The target was uracil-DNA glycosylase, possibly represented here by a single domain. The site spanned several helices and adjoining loops, and the binder was an antibody variable fragment (Fv).

Target sequence: MVCKWYELCPIKKFTDEGLLESRWVEEYCKKKDGYKRCERYRLEEKGVYHSDYMLPDGKIDENLKISAGRGI

Starting antibody sequences: VH: EVQLVESGGGVVQPGRSLRLSCAASGFTFSKKYMHWVRQAPGKGPEWVAVIRDQPRFSHSADSVKGRFTISRDNSFNTLYLQMNSLGPEDTAVYYCARLGPITVGDTVYAALDFWGQGTLVTVSS VL: QSVLTQPPSVSGAPGQRVTISCTGSSSIDEDDDDFHWYQQLPGRAPKLLIFDVNKRPSGVPDRFSGSKSGTSASLAITGLQTEDEAYYYCQSWDNSLSQQVFGGGTKVTVL

This is the structural model for those sequences.
């Protein structure tokens, strides 16, 4: 089973844009049952706010935040 | 009270375009994920698209991808569906629906908890 | 191709119990409680009846209940009433299509 939030997830968007390495999508989003270890999935299922720059391990990537902000 | 009011439906010829609107009131629209769901006559509902509270994130069904675009204007509490290259298979009642948080005890759940009354789109030559 | 399969109709007399099956294909996650039910009265929009397998929104009577086994779900209506005559649709997530899917619906007829 793969993550049902994938198509709406910033991790997918930043990976597609080349701002984030693909291992996050490969290990959490598209690996069978990988979403069960994803902090973004846990919070999304509970309707709890979480930063678009929070990685699946729960840590905020400040370099990603700077890089994505420049593209805005 | 929560209200969702769709508009913009009508009869159009194949190949034409149509833009649907959904006016929302009675809740904080800018903080809710919103969906379009359609229902062809005599059939069950078919999910069409979802858009996050952050409008740059959206997802559409394969059956409409590349032809339909979901969008929203959080300043005017309005959800949109731009429908291009319409064919007979797109004939349906189009509903907007809210993905609401539903709180049960300490836990929050997500389900399509409010639907508008729909707007009919008929694609006919 | 039906990812969620429902019988076309079921019927019962007032006061009786009816059940509606919703059989999911292997693209449905058996470990996930992402199963919902909607009631649709004639000429009306669908209304959320049951969410997350077995939970009722405020205002839905307790004679409506849901359960799940594997990739399949069941809706039960006890104490059947004439106003329960409607179409009932199940909904879940299809992992192969990466989208929400609905069943074809079951008409409940009250005899």

Residues are numbered sequentially along each chain, not by an antibody scheme. The site combined nonpolar target residues, including Trp5, Leu8, Pro10 and Phe14, with charged ones such as Lys4, Lys13, Glu44, Glu45, Lys46 and Asp52. All structures and binding effects are computed estimates, still to be checked by experiment.

## Candidate 1

Changing heavy-chain leucine 99 to phenylalanine (CDR-H3) and light-chain aspartate 32 to asparagine (CDR-L1) improved predicted binding. The phenylalanine packed against target Trp5, which leucine had only grazed. The neutral asparagine gave up a salt bridge to target Lys4 but removed a negative charge near target Glu45. Better packing or less repulsion could explain the gain, and both replacements were carried forward.

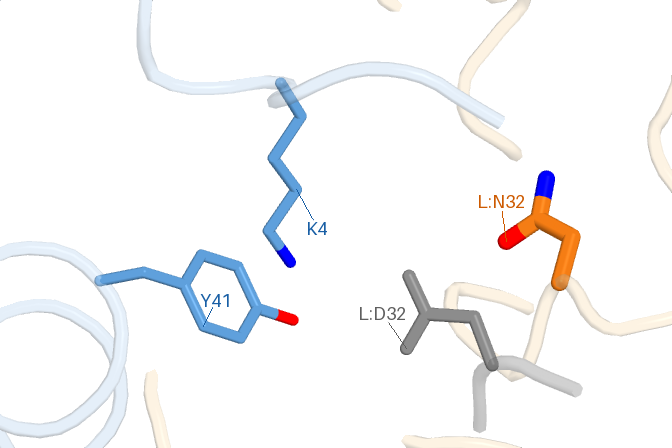
Light-chain aspartate 32 to asparagine near target Lys4 and Tyr41, with the old side chain gray, the new one orange and target residues blue. These views use one predicted model apiece and draw its polar contacts as dashes; only those that persist from model to model count as bonds in the text.

## Candidate 2

With heavy-chain glutamine 54 to serine (CDR-H2), the antibody was more likely to bind, by the model. Glutamine had scarcely reached target Asp52, whereas the short serine hydrogen-bonded to it. Heavy-chain Arg52 switched its salt bridge from target Asp52 to Glu44, and heavy-chain Phe57 gained contact with target Phe14, suggesting a better-seated loop. The serine was retained.

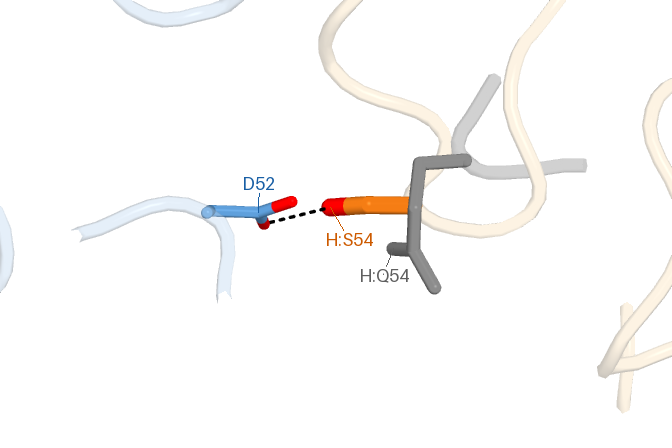
Heavy-chain glutamine 54 to serine beside target Asp52.

## Candidate 3

Heavy-chain phenylalanine 57 to leucine (CDR-H2) greatly reduced predicted binding. The ring had rested against target Pro10, Lys13, Phe14 and Asp52; leucine met target Leu8 and Cys9 instead, and heavy-chain Ser54 lost its hydrogen bond. A branched side chain apparently could not substitute for a broad, flat ring. Phenylalanine stayed.

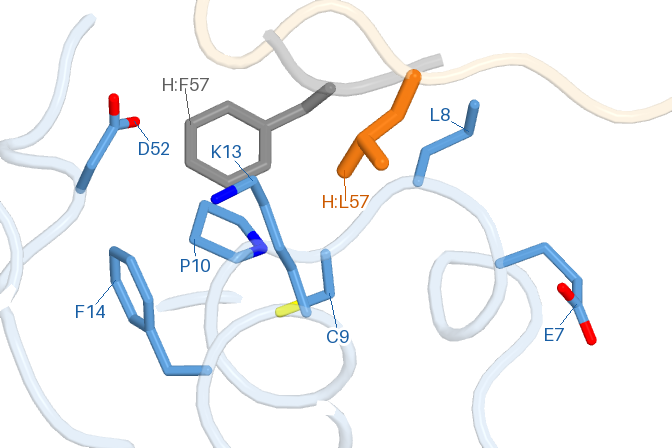
Heavy-chain phenylalanine 57 to leucine among target Leu8, Cys9, Pro10, Lys13, Phe14 and Asp52.

## Candidate 4

Light-chain serine 98 to proline and glutamine 99 to leucine, both in CDR-L3, gave a candidate less likely to bind, by the model. Only the serine had brushed the target, at Glu7, and neither new residue made a lasting contact. The contacts did not explain the decline, and the pair was dropped.

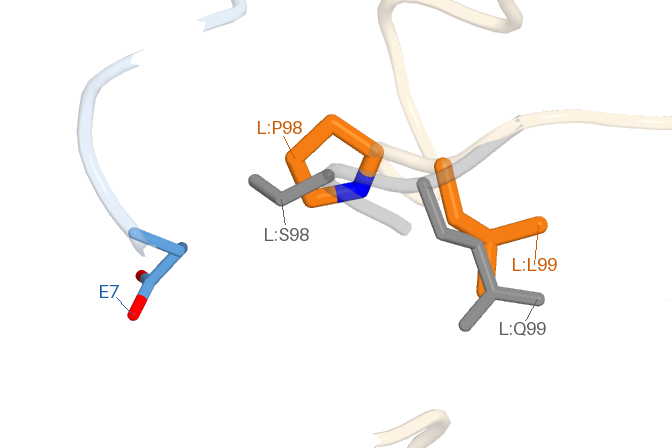
Light-chain serine 98 to proline and glutamine 99 to leucine near target Glu7.

## Candidate 5

When heavy-chain aspartate 53 to serine was combined with serine 54 to tyrosine in CDR-H2, predicted binding was sharply reduced. Position 53 lost only a marginal contact with target Tyr49. The tyrosine, however, failed to preserve the hydrogen bond to target Asp52, and heavy-chain Phe57 left target Phe14. Its bulk may have unsettled the loop, although the effects were not separated. Neither replacement was kept.

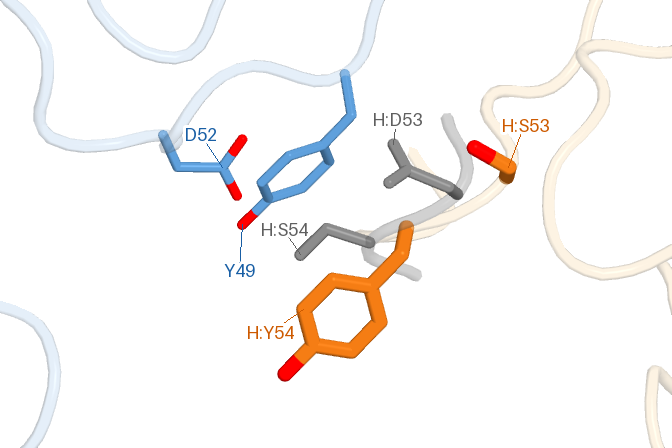
Heavy-chain aspartate 53 to serine and serine 54 to tyrosine near target Tyr49 and Asp52.

## Candidate 6

Heavy-chain tyrosine 33 to threonine (CDR-H1), together with aspartate 53 to glycine (CDR-H2), greatly improved predicted binding. Threonine surrendered the tyrosine's packing against target Trp5, Leu8 and Glu44 and its hydrogen bond to Glu44, while glycine made no steady contact. The gains lay nearby: heavy-chain Lys31 settled against target Tyr49, and heavy-chain Arg52 bonded to the backbone of target His50 and regained its salt bridge to target Asp52. The smaller residues may have made room for these neighbors, though neither could be credited alone. This became the best design so far.

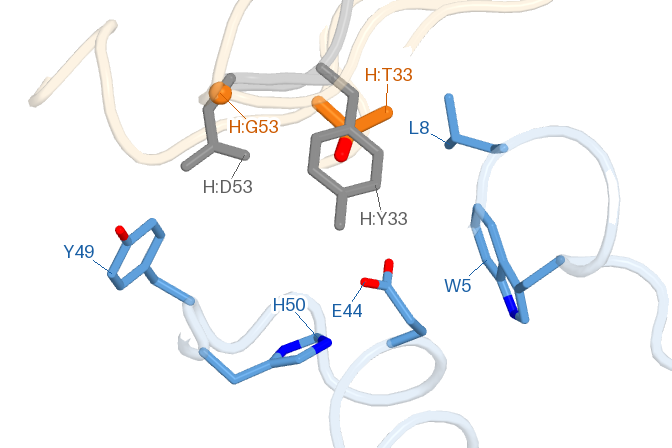
Heavy-chain tyrosine 33 to threonine and aspartate 53 to glycine with target Trp5, Leu8, Glu44, Tyr49 and His50.

## Candidate 7

After heavy-chain phenylalanine 99 to isoleucine, the antibody was much less likely to bind, by the model. Contact with target Trp5 disappeared, and light-chain Asp34 sat near the similarly charged target Glu45. Since leucine had also engaged Trp5 poorly, the reach and flat face of an aromatic ring probably mattered more than hydrophobicity alone. Phenylalanine was retained.

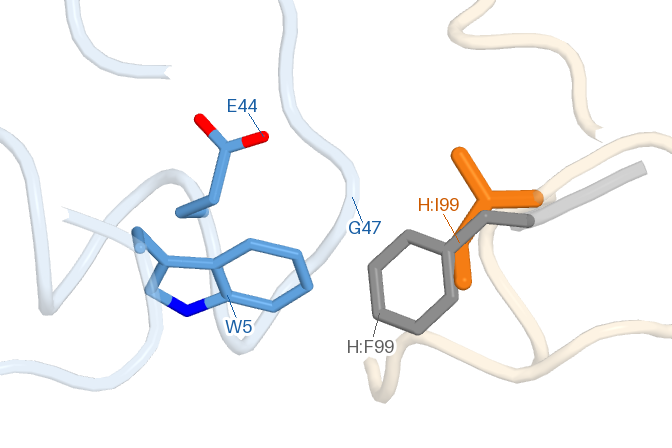
Heavy-chain phenylalanine 99 to isoleucine near target Trp5, Glu44 and Gly47.

## Candidate 8

Heavy-chain serine 54 to leucine with light-chain aspartate 31 to leucine (CDR-L1) markedly reduced predicted binding. The model could not place the antibody reliably, leaving the new contacts unknown. The aspartate had no steady partner in the best design so far, making loss of the serine's hydrogen bond to target Asp52 the likelier cause. Both replacements were discarded.

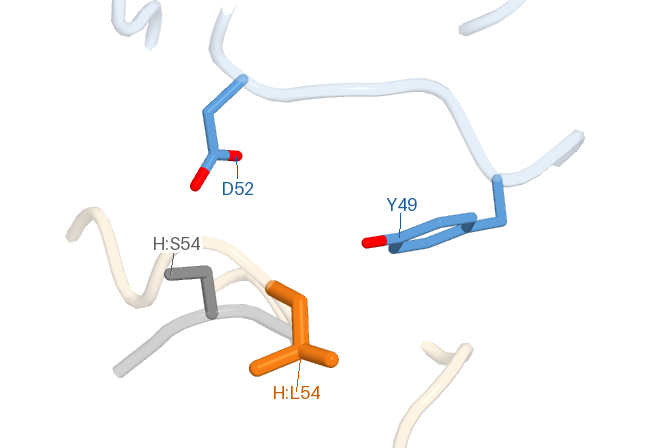
Heavy-chain serine 54 to leucine, overlaid on the earlier design's pose, near target Tyr49 and Asp52.

## Candidate 9

Pairing heavy-chain alanine 110 to leucine (CDR-H3) with light-chain glutamate 30 to glycine (CDR-L1) made binding far less likely, by the model. Alanine had lain against target Lys46 and formed a backbone-to-backbone hydrogen bond with target Glu45. Leucine lost these interactions, packing against target Trp5 and Glu45 instead, and the contacts gained in candidate 6 vanished. Light-chain position 30 had no stable contact either way, so the larger leucine plausibly displaced the heavy chain. Neither was adopted.

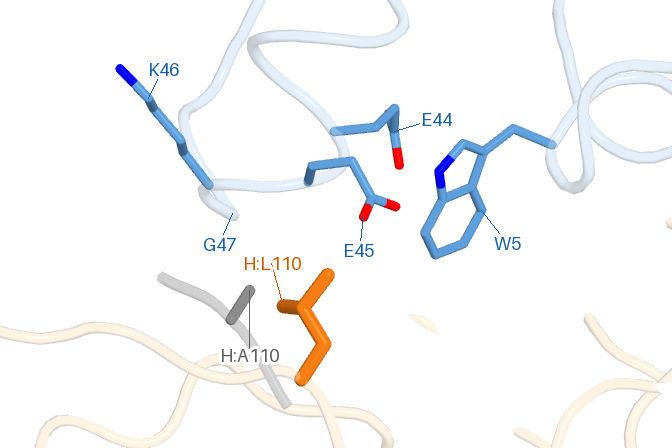
Heavy-chain alanine 110 to leucine near target Trp5, Glu44, Glu45 and Lys46.

## Candidate 10

Predicted binding was reduced by heavy-chain phenylalanine 57 to tyrosine. The ring still met target Pro10, Lys13 and Asp52 but no longer Phe14. The added hydroxyl may have been poorly accommodated beside that nonpolar residue, so even this conservative replacement was not kept.

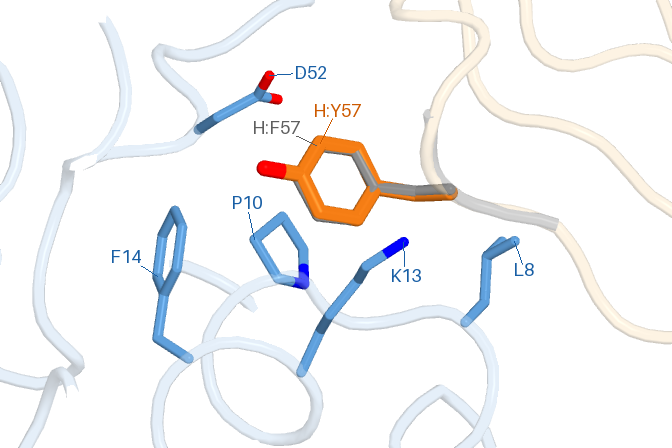
Heavy-chain phenylalanine 57 to tyrosine among target Pro10, Lys13, Phe14 and Asp52.

## Candidate 11

Heavy-chain valine 50 to tryptophan and serine 54 to lysine, both in CDR-H2, left the antibody far less likely to bind, by the model. No dependable binding arrangement emerged. Tryptophan may have crowded target Leu8, against which valine had packed, and lysine may have been too long despite a charge complementary to target Asp52. The pair was set aside.

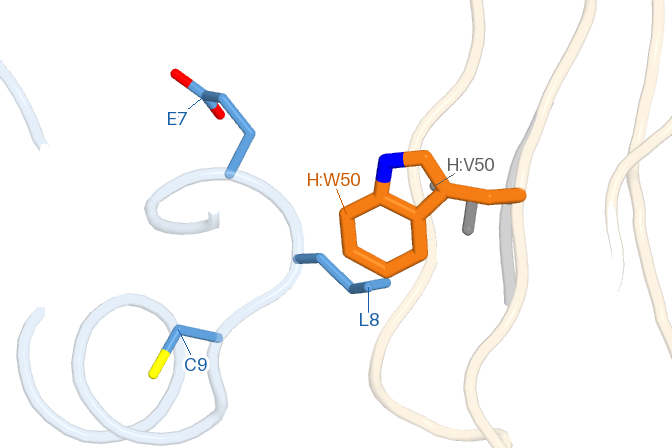
Heavy-chain valine 50 to tryptophan, overlaid on the earlier design's pose, near target Glu7, Leu8 and Cys9.

## Candidate 12

With heavy-chain arginine 56 to aspartate (CDR-H2) and light-chain aspartate 31 to tyrosine, predicted binding was reduced. The arginine's salt bridge to target Glu17 gave way to one between the new aspartate and target Arg70, plus a backbone hydrogen bond to target Lys13. Light-chain position 31 remained unengaged. The new pairing may have been a poorer substitute, and neither replacement was retained.

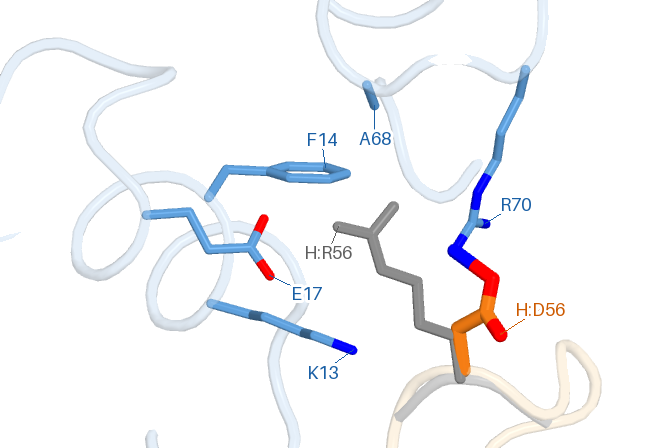
Heavy-chain arginine 56 to aspartate near target Lys13, Glu17 and Arg70.

## Candidate 13

Heavy-chain arginine 56 to phenylalanine plus threonine 107 to aspartate (CDR-H3) severely reduced predicted binding. The antibody's placement became uncertain. Threonine had made no lasting contact, whereas phenylalanine could not reproduce the salt bridge to target Glu17, a possible but unisolated cause. Both were rejected.

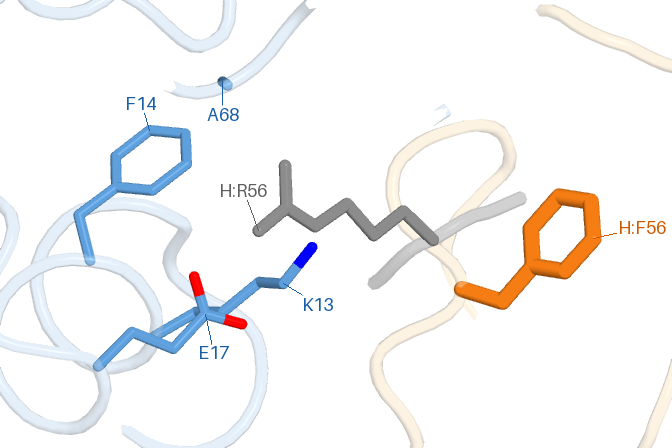
Heavy-chain arginine 56 to phenylalanine near target Lys13, Phe14, Glu17 and Ala68.

## Candidate 14

Heavy-chain valine 108 to lysine (CDR-H3) left predicted binding essentially unchanged. Valine had packed against target Lys46, while lysine only skimmed target Lys46 and Val48. New contact between heavy-chain Pro101 and target Gly47 may have compensated. Valine stayed.

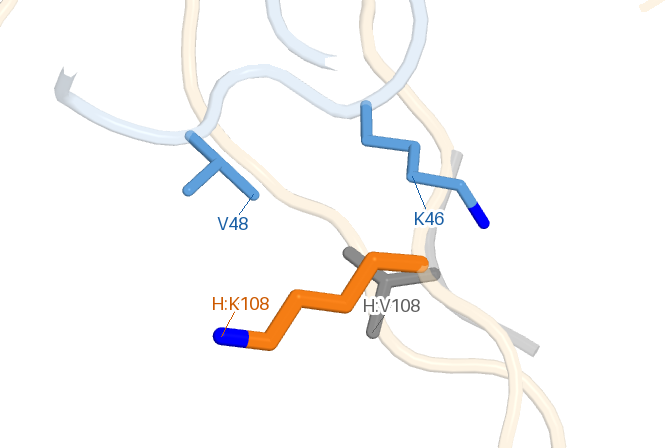
Heavy-chain valine 108 to lysine beside target Lys46 and Val48.

## Candidate 15

A candidate carrying heavy-chain phenylalanine 57 to leucine and valine 108 to isoleucine was much less likely to bind, by the model. Leucine kept contact with target Pro10 and Lys13 but lost Phe14 and Asp52, and heavy-chain Arg52 released the target His50 backbone. Isoleucine hardly reached target Lys46. Given candidate 3, the missing ring was probably responsible. Neither replacement was carried forward.

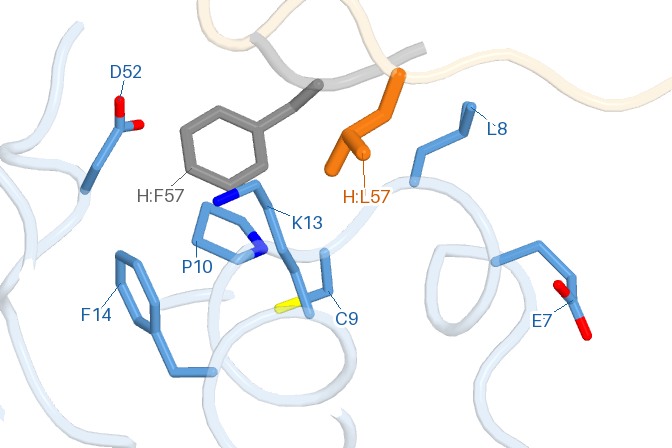
Heavy-chain phenylalanine 57 to leucine among target Leu8, Cys9, Pro10, Lys13 and Phe14.

## Candidate 16

On its own, heavy-chain valine 108 to isoleucine had little effect on predicted binding. Isoleucine packed against target Lys46 as valine had, further implicating the leucine in candidate 15. It offered no advantage and was not adopted.

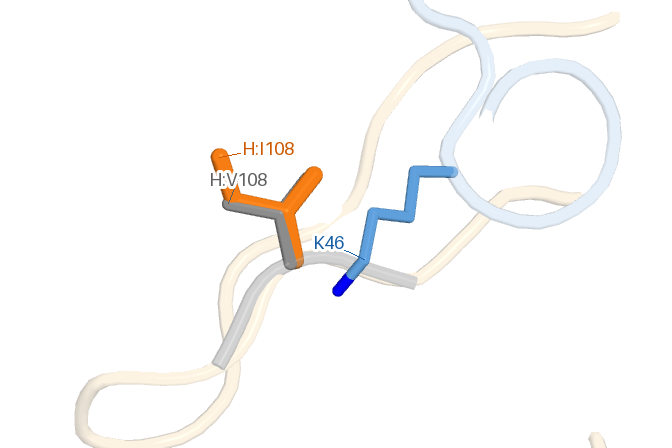
Heavy-chain valine 108 to isoleucine beside target Lys46.

## Final design and target preferences

Candidate 6 was the best overall, far more likely to bind than the starting antibody, by the model, and with a confidently predicted interface. It carried heavy-chain Thr33, Gly53, Ser54 and Phe99, and light-chain Asn32, which now hydrogen-bonded to target Tyr35.

Final antibody sequences: VH: EVQLVESGGGVVQPGRSLRLSCAASGFTFSKKTMHWVRQAPGKGPEWVAVIRGSPRFSHSADSVKGRFTISRDNSFNTLYLQMNSLGPEDTAVYYCARFGPITVGDTVYAALDFWGQGTLVTVSS VL: QSVLTQPPSVSGAPGQRVTISCTGSSSIDEDNDDFHWYQQLPGRAPKLLIFDVNKRPSGVPDRFSGSKSGTSASLAITGLQTEDEAYYYCQSWDNSLSQQVFGGGTKVTVL

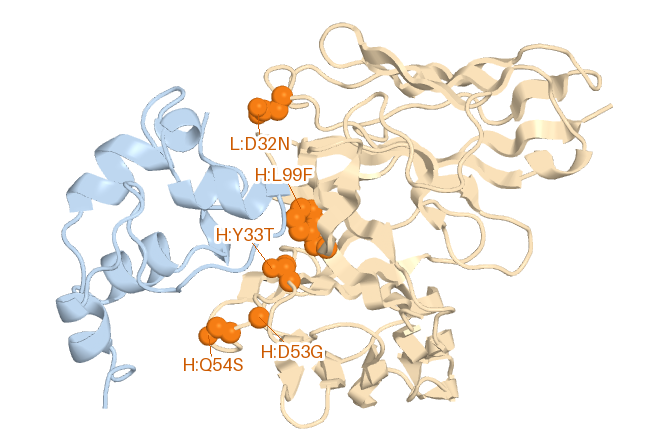
The final complex, with the target pale blue, the antibody pale orange and side chains differing from the start as orange spheres.

The predictions favored phenylalanine at heavy-chain position 57, against target Pro10, Lys13 and Phe14, and at 99, against target Trp5. They also favored a short hydrogen-bond donor at heavy-chain 54, facing target Asp52, and small residues at 33 and 53 together. Heavy-chain Arg52, bridging target Glu44 and Asp52, and light-chain Asp34 and Trp93, at target Lys4, supported the modelled interface but were never varied. Heavy-chain 108 tolerated valine, isoleucine or lysine.

The clearest things to avoid, by the model, were aliphatic substitutes for either phenylalanine and a hydroxyl on the ring at heavy-chain 57. Evidence from paired replacements also argued against enlarging heavy-chain Val50, Ser54 or Ala110, or removing the positive charge that heavy-chain Arg56 presented to target Glu17.